Mutating an antibody Fv against the RutC family protein BUsg_359

The starting design is an antibody Fv, a pair of heavy and light variable domains, modelled against a largely helical face of the RutC family protein BUsg_359 from Buchnera aphidicola subsp. Schizaphis graminum. All structures and binding effects here are computed, not measured. Residues are numbered sequentially along each chain, not by an antibody scheme.

Target sequence: MNVIVNTENAPKPIGPYSQAIKNENFLIISGQIPIDVKSGKIPNNISEQTYIVLKNIKSIIIASKYTIQDIIKITVFTTNLEKIHIINEIYEKFFIDNKSSFPTRSCIEVQKLPKNVKIEMEAMAFKK

Starting design: VH: QITLKESGPTLVKPTQTLTLTCSFSGFSRRYRIGDVGWIRQPPGKALEWLALIFLDDEKYHTTSLKTRLTISKDTSKNQVVLTMTNMDPVDTATYYCARSLTWFTGFNDEDKIWGQGTTVTVSS VL: ELVLTQPPSVSAAPGQKVTISCSGSSSNFENYDVSWYQQLPGTAPKLLIYDDSERPSGIPDRFSGSKSGTSATLGITGLQTGDEADYYCGTWDTDDNEVVFGGGTELTVL

Here is the predicted structure of the unmutated complex.
């Protein structure tokens, strides 16, 4: 049975989707965009955006009673793949700081993202 | 762990341009994330933020000094450079560089560090 | 343009508790993350508190931070003579893209 996850520590959905769904051992997290929960604002720069996206994913992971180590897949959508080295520095530090190995990953350049953001990530986690 | 050190002239004359360099040292070049900013403190006075540069080269300057300030980085040298034009005796201060003034939770707090500062005197 | 107002000075006896306030001039301040810095005489500022209430590693738990509405507070318990310093609040104003510091508070331990 699907269990809907909804936490106030991550942005509320801006459309017809759930923040995340748990089903048995799987947790699937909808694409997170870099909305800061406290301010409701989106920073202009891709480095701060990358940090906030990962922070929003972490909030949903914690609310779901999963850990960052349980993440098995991240898909990165960016409007500027030439900035991948900046994204990677923040991404790497995030997983290292959370004492996690790196999940599998796809990274894709797209023409446009919701709210005209520069980066979005979705995640899948698994635990037995 | 990362450390910061400010360098540049300690004495400049009025109207001259001040150039200050913030040098980073630490293990591994992969931990260059976060912003780098410049803050000054006139003798006996409060901290005053000057400028900020992000990893992706986005820059911000305090509004009152915006036309006098330039901030840039040289990633290959692990340096951030502040240039301030038309120096005046009121600009006499200790100048600090600092990291991660804008970044919040989720990262190592060791990235939120200040240099020791360099004192710049502006007099004829 | 955001202004952070701190009392110019506070004092208390060794072993006592003191609080230092930081009031923002804009309601937007309640949505910003606040940091606190200690500046001992003749030294660079040092981070005490970030993200309103988080202590960096190595900062003793007698330093605490909180925020309610447009007011942030640094609390120091068990005052020691080594706590005599200037204390600054600071934040990143995400609306105007400026780092803002308070005017500083001089703590005297009597």
């Amino acid at each position: 049975m699907n269990v809907i996850v909804n936490t106030e520590n991550a942005p509320k959905p801006i459309g017809p989707y759930s923040q995340a769904i748990k089903n048995e051992n799987f947790l699937i997290i909808s694409g997170q965009i870099p909305i800061d929960v406290k301010s409701g604002k989106i920073p202009n720069n891709i480095s701060e955006q990358t940090y906030i996206v990962l922070k929003n994913i972490k909030s949903i992971i914690i609310a779901s009673k999963y850990t960052i180590q349980d993440i098995i897949k991240i898909t990165v959508f960016t409007t500027n793949l030439e900035k991948i080295h900046i994204i990677n520095e923040i991404y790497e530090k995030f997983f290292i700081d959370n004492k996690s190995s790196f999940p599998t990953r796809s990274c894709i350049e797209v023409q446009k993202l919701p709210k005209n953001v520069k980066i979005e990530m979705e995640a899948m986690a698994f635990k037995k | 762990q990362i450390t910061l050190k400010e360098s540049g002239p300690t004495l400049v004359k009025p109207t001259q341009t001040l150039t200050l360099t913030c040098s980073f040292s630490g293990f591994s070049r992969r931990y260059r994330i976060g912003d780098v900013g410049w803050i000054r403190q006139p003798p006996g006075k409060a901290l005053e933020w000057l400028a900020l540069i992000f990893l992706d080269d986005e820059k911000y300057h305090t509004t009152s000094l915006k036309t006098r300030l330039t901030i840039s980085k040289d990633t290959s040298k692990n340096q951030v450079v502040l240039t301030m034009t038309n120096m005046d005796p009121v600009d006499t201060a200790t100048y600090y560089c600092a990291r991660s003034l804008t970044w919040f939770t989720g990262f190592n707090d060791e990235d939120k560090i200040w240099g020791q500062g360099t004192t710049v005197t502006v007099s004829s | 343009e955001l202004v952070l107002t701190q009392p110019p000075s506070v004092s208390a006896a060794p072993g006592q508790k003191v609080t230092i306030s930081c009031s923002g001039s804009s309601s937007n301040f309640e949505n910003y993350d606040v940091s606190w810095y200690q500046q001992l005489p003749g030294t660079a500022p040092k981070l005490l508190i970030y993200d309103d209430s988080e202590r960096p590693s190595g900062i003793p738990d007698r330093f605490s931070g909180s925020k309610s509405g447009t007011s942030a507070t640094l609390g120091i318990t068990g005052l020691q003579t080594g706590d005599e310093a200037d204390y600054y609040c600071g934040t990143w104003d995400t609306d105007d893209n400026e780092v803002v510091f308070g005017g500083g508070t001089e703590l005297t331990v009597l």

The heavy chain covers the helices. In its third binding loop, CDR-H3, Phe107 rests against target Tyr51, Ile90, Lys93 and Phe94, while Thr105 hydrogen-bonds to target Tyr51. CDR-H1 lies by target Glu89, Glu92 and Lys93, and CDR-H2 reaches target Asn45, Ile46, Glu48 and Ile86. The light chain meets a neighbouring target loop, where its aspartates form salt bridges with target Lys38 and Lys41. Each step mutates the current lead, the best design so far, beginning with this one.

The first step is heavy T105I, for which we'd expect weaker binding than the current lead's. Threonine hydrogen-bonds to target Tyr51 through both backbone and side chain. Isoleucine is also branched but is larger and lacks the hydroxyl, and either difference may matter. The variant cannot be placed reliably and is dropped.

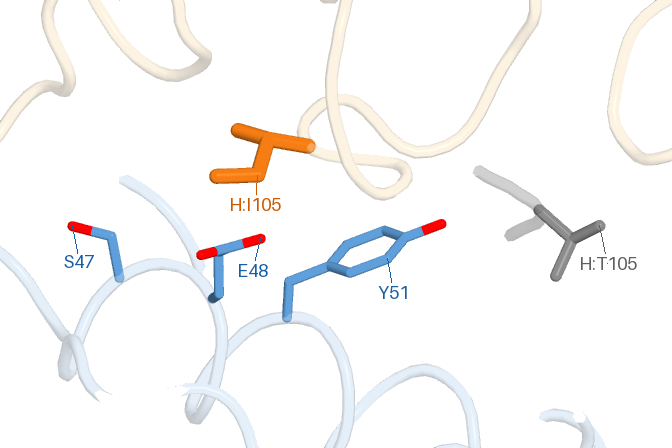
Heavy T105I near target Ser47, Glu48 and Tyr51, with the old binder overlaid on the new pose, the old side chain gray, the new one orange and target residues blue. These views use one predicted model apiece and draw its polar contacts as dashes; the text counts only contacts that most of the models share.

Next, light D96S is predicted to keep binding steady. Neither residue makes a lasting target contact at this CDR-L3 position, which may explain why removing the charge matters little. A tie leaves the current lead in place.

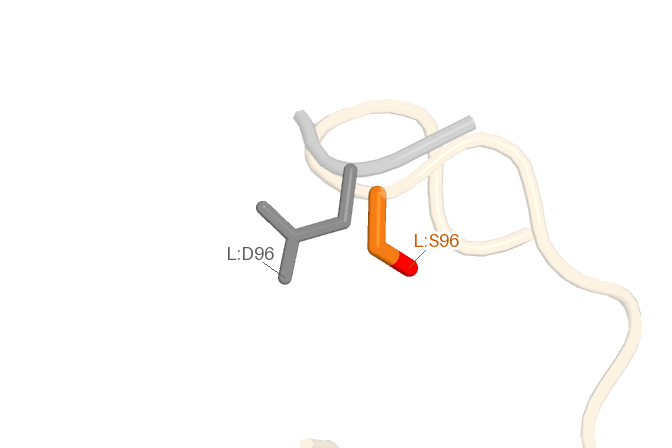
Light D96S, with no target residue close enough to draw.

The heavy E58D form performs on a par with the current lead in the model. Aspartate keeps the charge but is one carbon shorter, and it still touches target Asn45 while losing the hydrogen bond to that residue's backbone. The bond may be dispensable, or offset by a new salt bridge between heavy Arg32 and target Glu92. The glutamate stays.

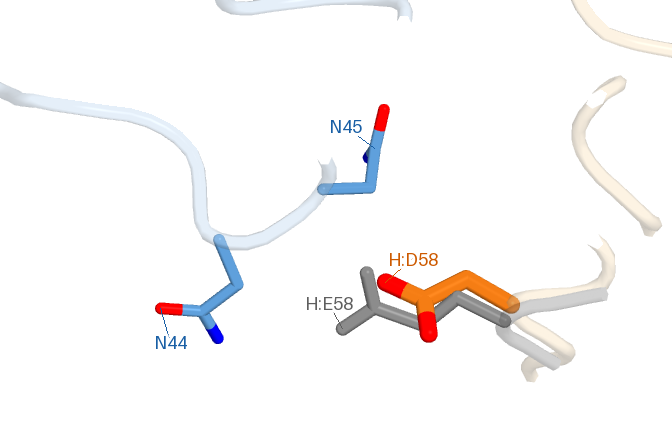
Heavy E58D beside target Asn44 and Asn45.

The heavy G106L variant is predicted to be an equally good binder. Glycine only grazes target Tyr51, whereas leucine hydrogen-bonds to it through the backbone. The added side chain seems tolerated but finds no packing of its own, and it is not kept.

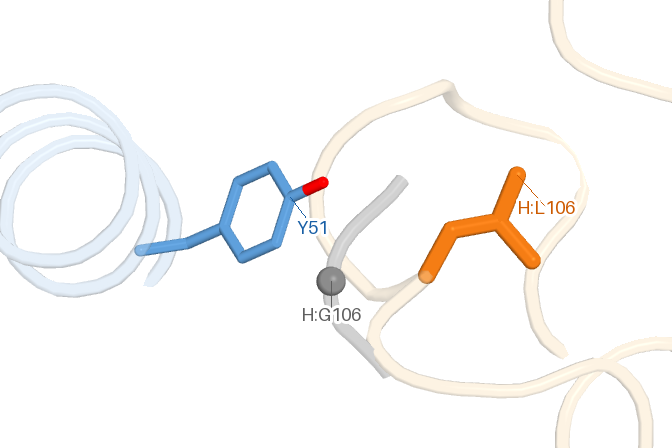
Heavy G106L beside target Tyr51, with the old binder overlaid on the new pose.

For heavy W103K with light Y32L, we'd expect binding on par with the current lead's. Like the tryptophan, the lysine lies against target Tyr51, and it adds a backbone hydrogen bond there and a salt bridge to target Asp36. Light Leu32 makes a backbone hydrogen bond to target Lys38, where tyrosine had no stable contact. Packing lost elsewhere, including heavy Phe54 on target Asn45, may cancel these gains. Neither mutation is retained.

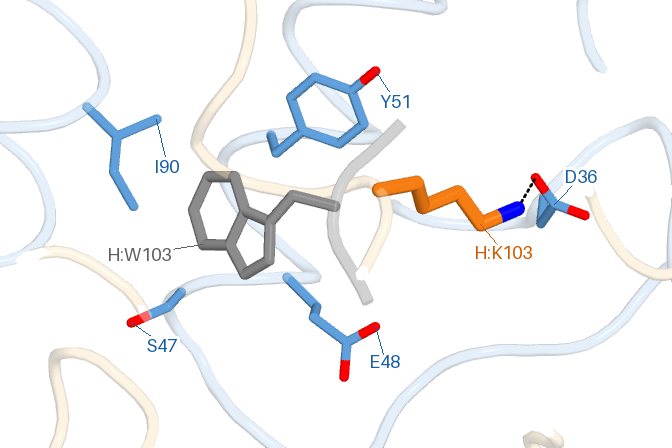
Heavy W103K among target Asp36, Ser47, Glu48, Tyr51 and Ile90.

Together, heavy R32Y and heavy D56M sharply lower predicted binding. Heavy Arg32 only brushes target Glu89, but heavy Asp56 sits against target Asn45 and Ile46 and hydrogen-bonds to the latter's backbone. Methionine is poorly suited to that polar role. Still, with paired mutations and no dependable structure, neither can be singled out, and both are discarded.

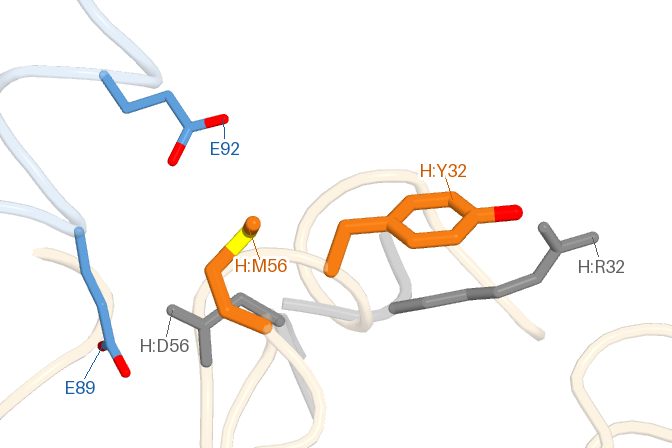
Heavy D56M and R32Y with target Glu89 and Glu92, the old binder overlaid on the new pose.

The heavy F107V form is predicted to perform worse than the current lead. Phenylalanine spans a largely hydrophobic patch formed by target Tyr51, Ile90, Phe94 and Lys93. Valine is probably too short to cover it, although the variant's position is uncertain. The ring stays.

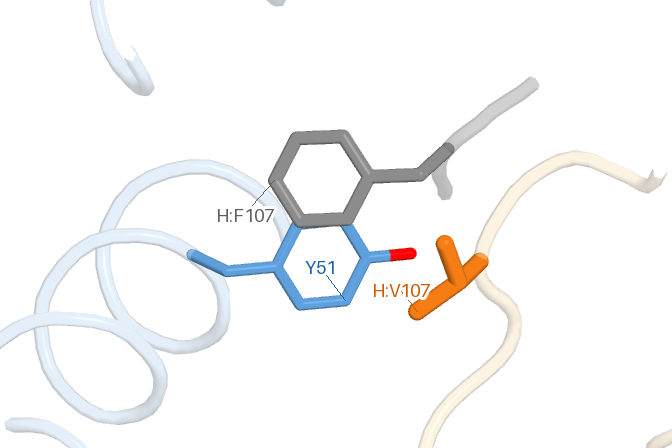
Heavy F107V near target Tyr51, with the old binder overlaid on the new pose.

Versus the current lead, light D52W is probably the weaker binder, though the prediction leaves some doubt. The aspartate's salt bridge to target Lys38 disappears, and tryptophan finds no consistent partner. This edge of the interface seems to prefer a complementary charge to bulk, and the mutation is set aside.

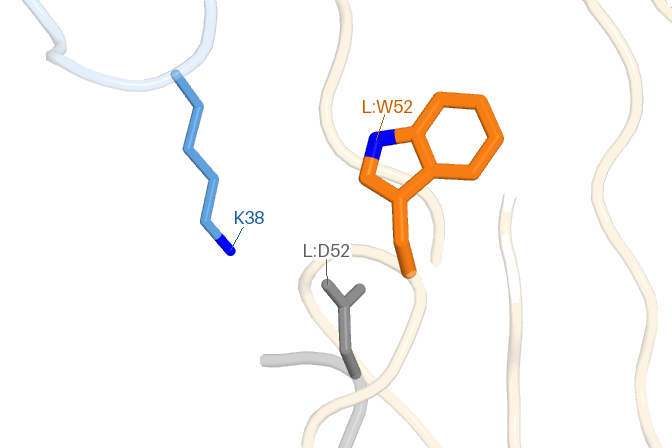
Light D52W near target Lys38.

For heavy F107Q, we'd expect weaker binding than the current lead's. Glutamine reaches further than valine, but its polar amide is presumably a poor substitute for a ring against target Tyr51, Ile90 and Phe94. No trustworthy arrangement emerges to check this, and the lead is unchanged.

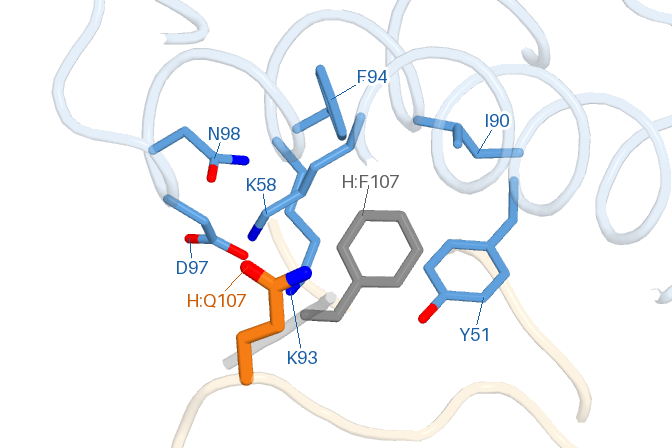
Heavy F107Q among target Tyr51, Lys58, Ile90, Lys93, Phe94, Asp97 and Asn98.

In the next step, light W92D raises predicted binding. Tryptophan hardly reaches target Glu48, and aspartate puts a like charge near it, so the local contacts do not explain the gain. A shift in seating may contribute, since heavy Leu55 now packs against target Glu89 and Ile90, and heavy Asp56 against target Ile86. This variant becomes the current lead.

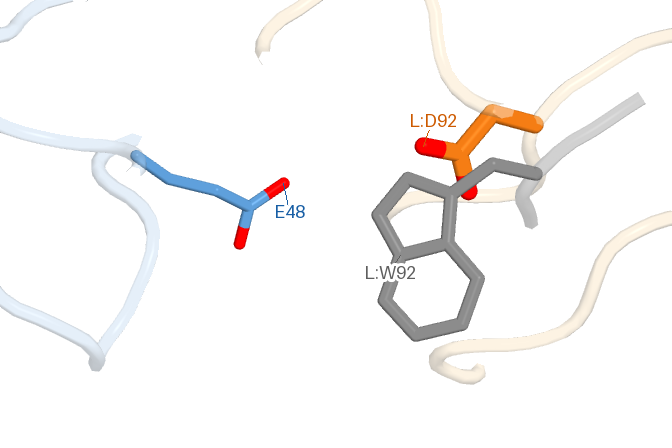
Light W92D beside target Glu48.

The form combining heavy Y31R and light D95Q performs far worse in the model. In the current lead, heavy Tyr31 lies against target Glu92 and Lys93 and hydrogen-bonds to their backbone, while light Asp95 pairs with target Lys41. Arginine removes the ring and could repel target Lys93, and neutral glutamine cannot form a salt bridge. Either could be responsible, and the new contacts are unresolved. Both are dropped.

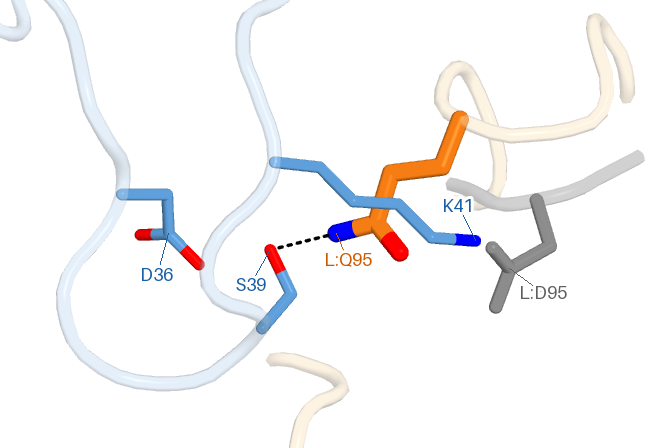
Light D95Q near target Asp36, Ser39 and Lys41.

The heavy F107M variant is predicted to be the weaker binder. The phenylalanine now touches target Leu54 and Lys55 as well as its earlier partners. Methionine is hydrophobic and fairly large, yet yields no well-defined complex, and it is not kept. Alongside valine and glutamine, it suggests that this patch prefers a broad, rigid aromatic face.

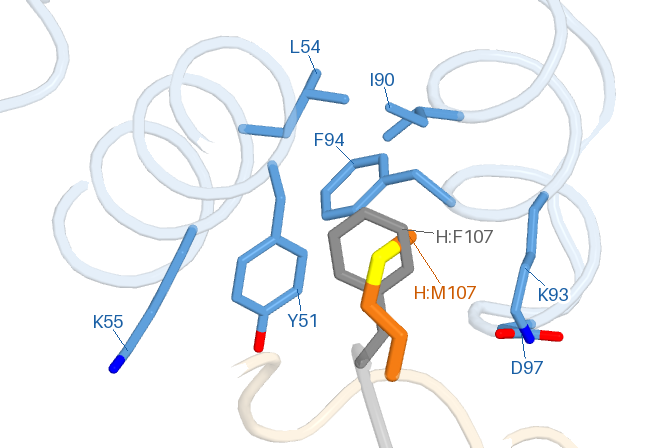
Heavy F107M among target Tyr51, Leu54, Lys55, Ile90, Lys93, Phe94 and Asp97.

For heavy T105M, we'd expect much weaker binding than the current lead's. Here threonine packs against target Tyr51 and makes a backbone hydrogen bond to it, while the methionine variant has no reliable placement. Both replacements tried are larger and less polar, so the site may need a compact, polar residue. Threonine remains.

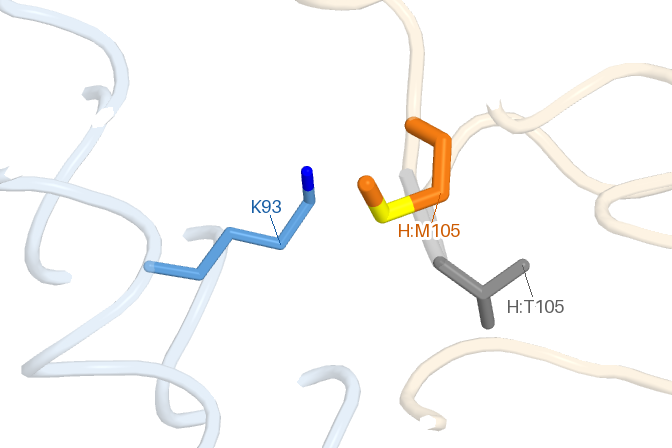
Heavy T105M with target Lys93, the old binder overlaid on the new pose.

Heavy G106D with light D33Y keeps predicted binding steady. Heavy Asp106 retains the backbone hydrogen bond that glycine now makes to target Lys55, but brings a like charge near target Asp97. Light Tyr33 gives up the salt bridge to target Lys38 while still touching it, and gains packing and a hydrogen bond with target Asp36. The trades appear to balance, and neither mutation is carried forward.

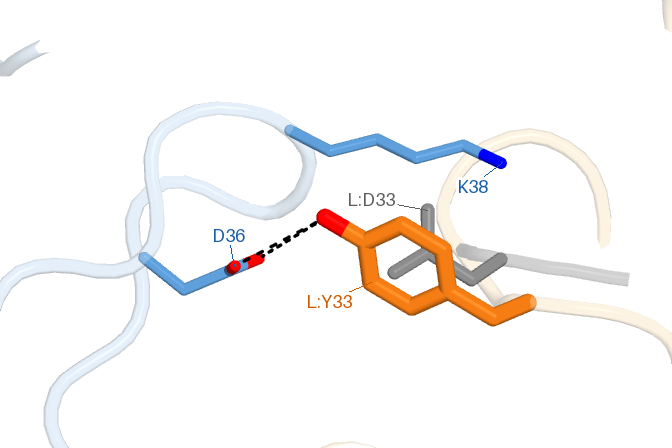
Light D33Y beside target Asp36 and Lys38.

The heavy G34M form is predicted to perform better than the current lead. Glycine has no persistent target contact from this CDR-H1 position, whereas methionine reaches target Tyr51 and Lys93. Its flexible, nonpolar side chain plausibly fills unused space beside the patch covered by heavy Phe107. The mutation joins light W92D in the current lead.

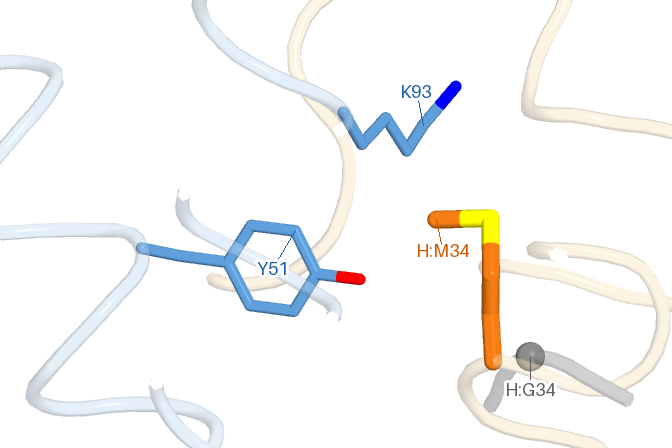
Heavy G34M beside target Tyr51 and Lys93.

The variant with heavy R29H and heavy W103P is predicted to be the stronger binder. Heavy position 29 has no steady contact before or after. Proline loses the tryptophan's packing on target Asp36 but keeps the backbone hydrogen bond to target Lys55, and light Thr94 gains packing on target Lys41. Proline might stiffen CDR-H3 in a useful shape, but the mutations' effects cannot be separated. Both are carried forward.

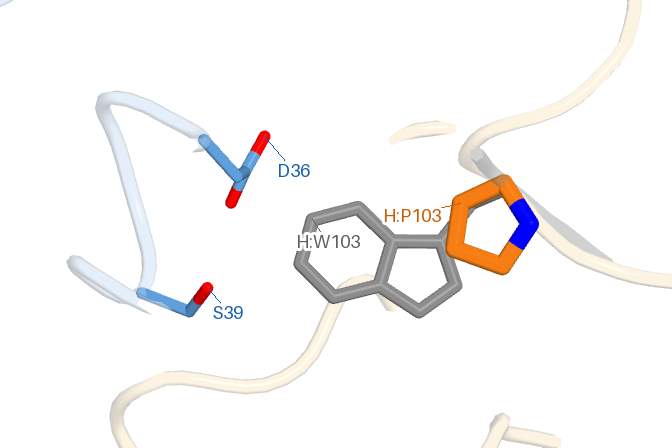
Heavy W103P near target Asp36 and Ser39.

For heavy L55Y, we'd expect far weaker binding than the current lead's. Leucine fits against target Ile86, Glu89 and Ile90 along one helix. Tyrosine's longer, rigid ring and hydroxyl may not fit there, though the modelled complex is too uncertain to show this. Leucine stays.

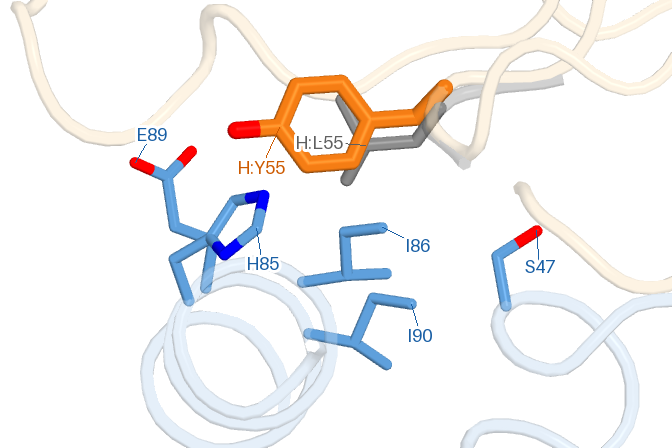
Heavy L55Y among target Ser47, His85, Ile86, Glu89 and Ile90.

The best design overall carries light W92D and heavy R29H, G34M and W103P. It is predicted to bind far better than the start, and its interface is modelled with confidence.

Final design: VH: QITLKESGPTLVKPTQTLTLTCSFSGFSHRYRIMDVGWIRQPPGKALEWLALIFLDDEKYHTTSLKTRLTISKDTSKNQVVLTMTNMDPVDTATYYCARSLTPFTGFNDEDKIWGQGTTVTVSS VL: ELVLTQPPSVSAAPGQKVTISCSGSSSNFENYDVSWYQQLPGTAPKLLIYDDSERPSGIPDRFSGSKSGTSATLGITGLQTGDEADYYCGTDDTDDNEVVFGGGTELTVL

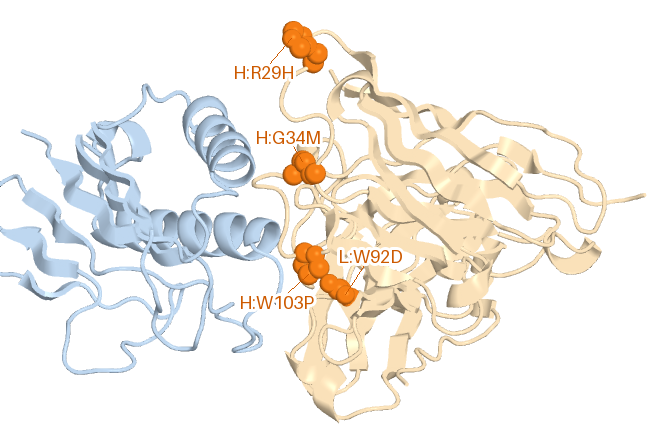
The whole final complex, with the target pale blue, the binder pale orange and side chains that differ from the start as orange spheres.

Against this target, the predictions favor a hydrophobic centre built around target Tyr51, Ile90, Lys93 and Phe94. That means phenylalanine at heavy 107, methionine at heavy 34 to extend the packing, compact threonine at heavy 105, and leucine at heavy 55 against target Ile86 and Ile90. Heavy 103 and 106 bond through their backbones and appear more tolerant of substitution.

Around that centre, the predictions favor aspartate at light 92, for reasons the contacts leave unclear, and probably at light 52 facing target Lys38. They also support keeping light Asp95 by target Lys41, heavy Asp56 by target Ile46 and heavy Tyr31 by target Lys93, though that evidence comes from paired mutations. The changes to avoid are removing the ring at heavy 107, placing a larger nonpolar residue at heavy 105, and putting a bulky tyrosine at heavy 55.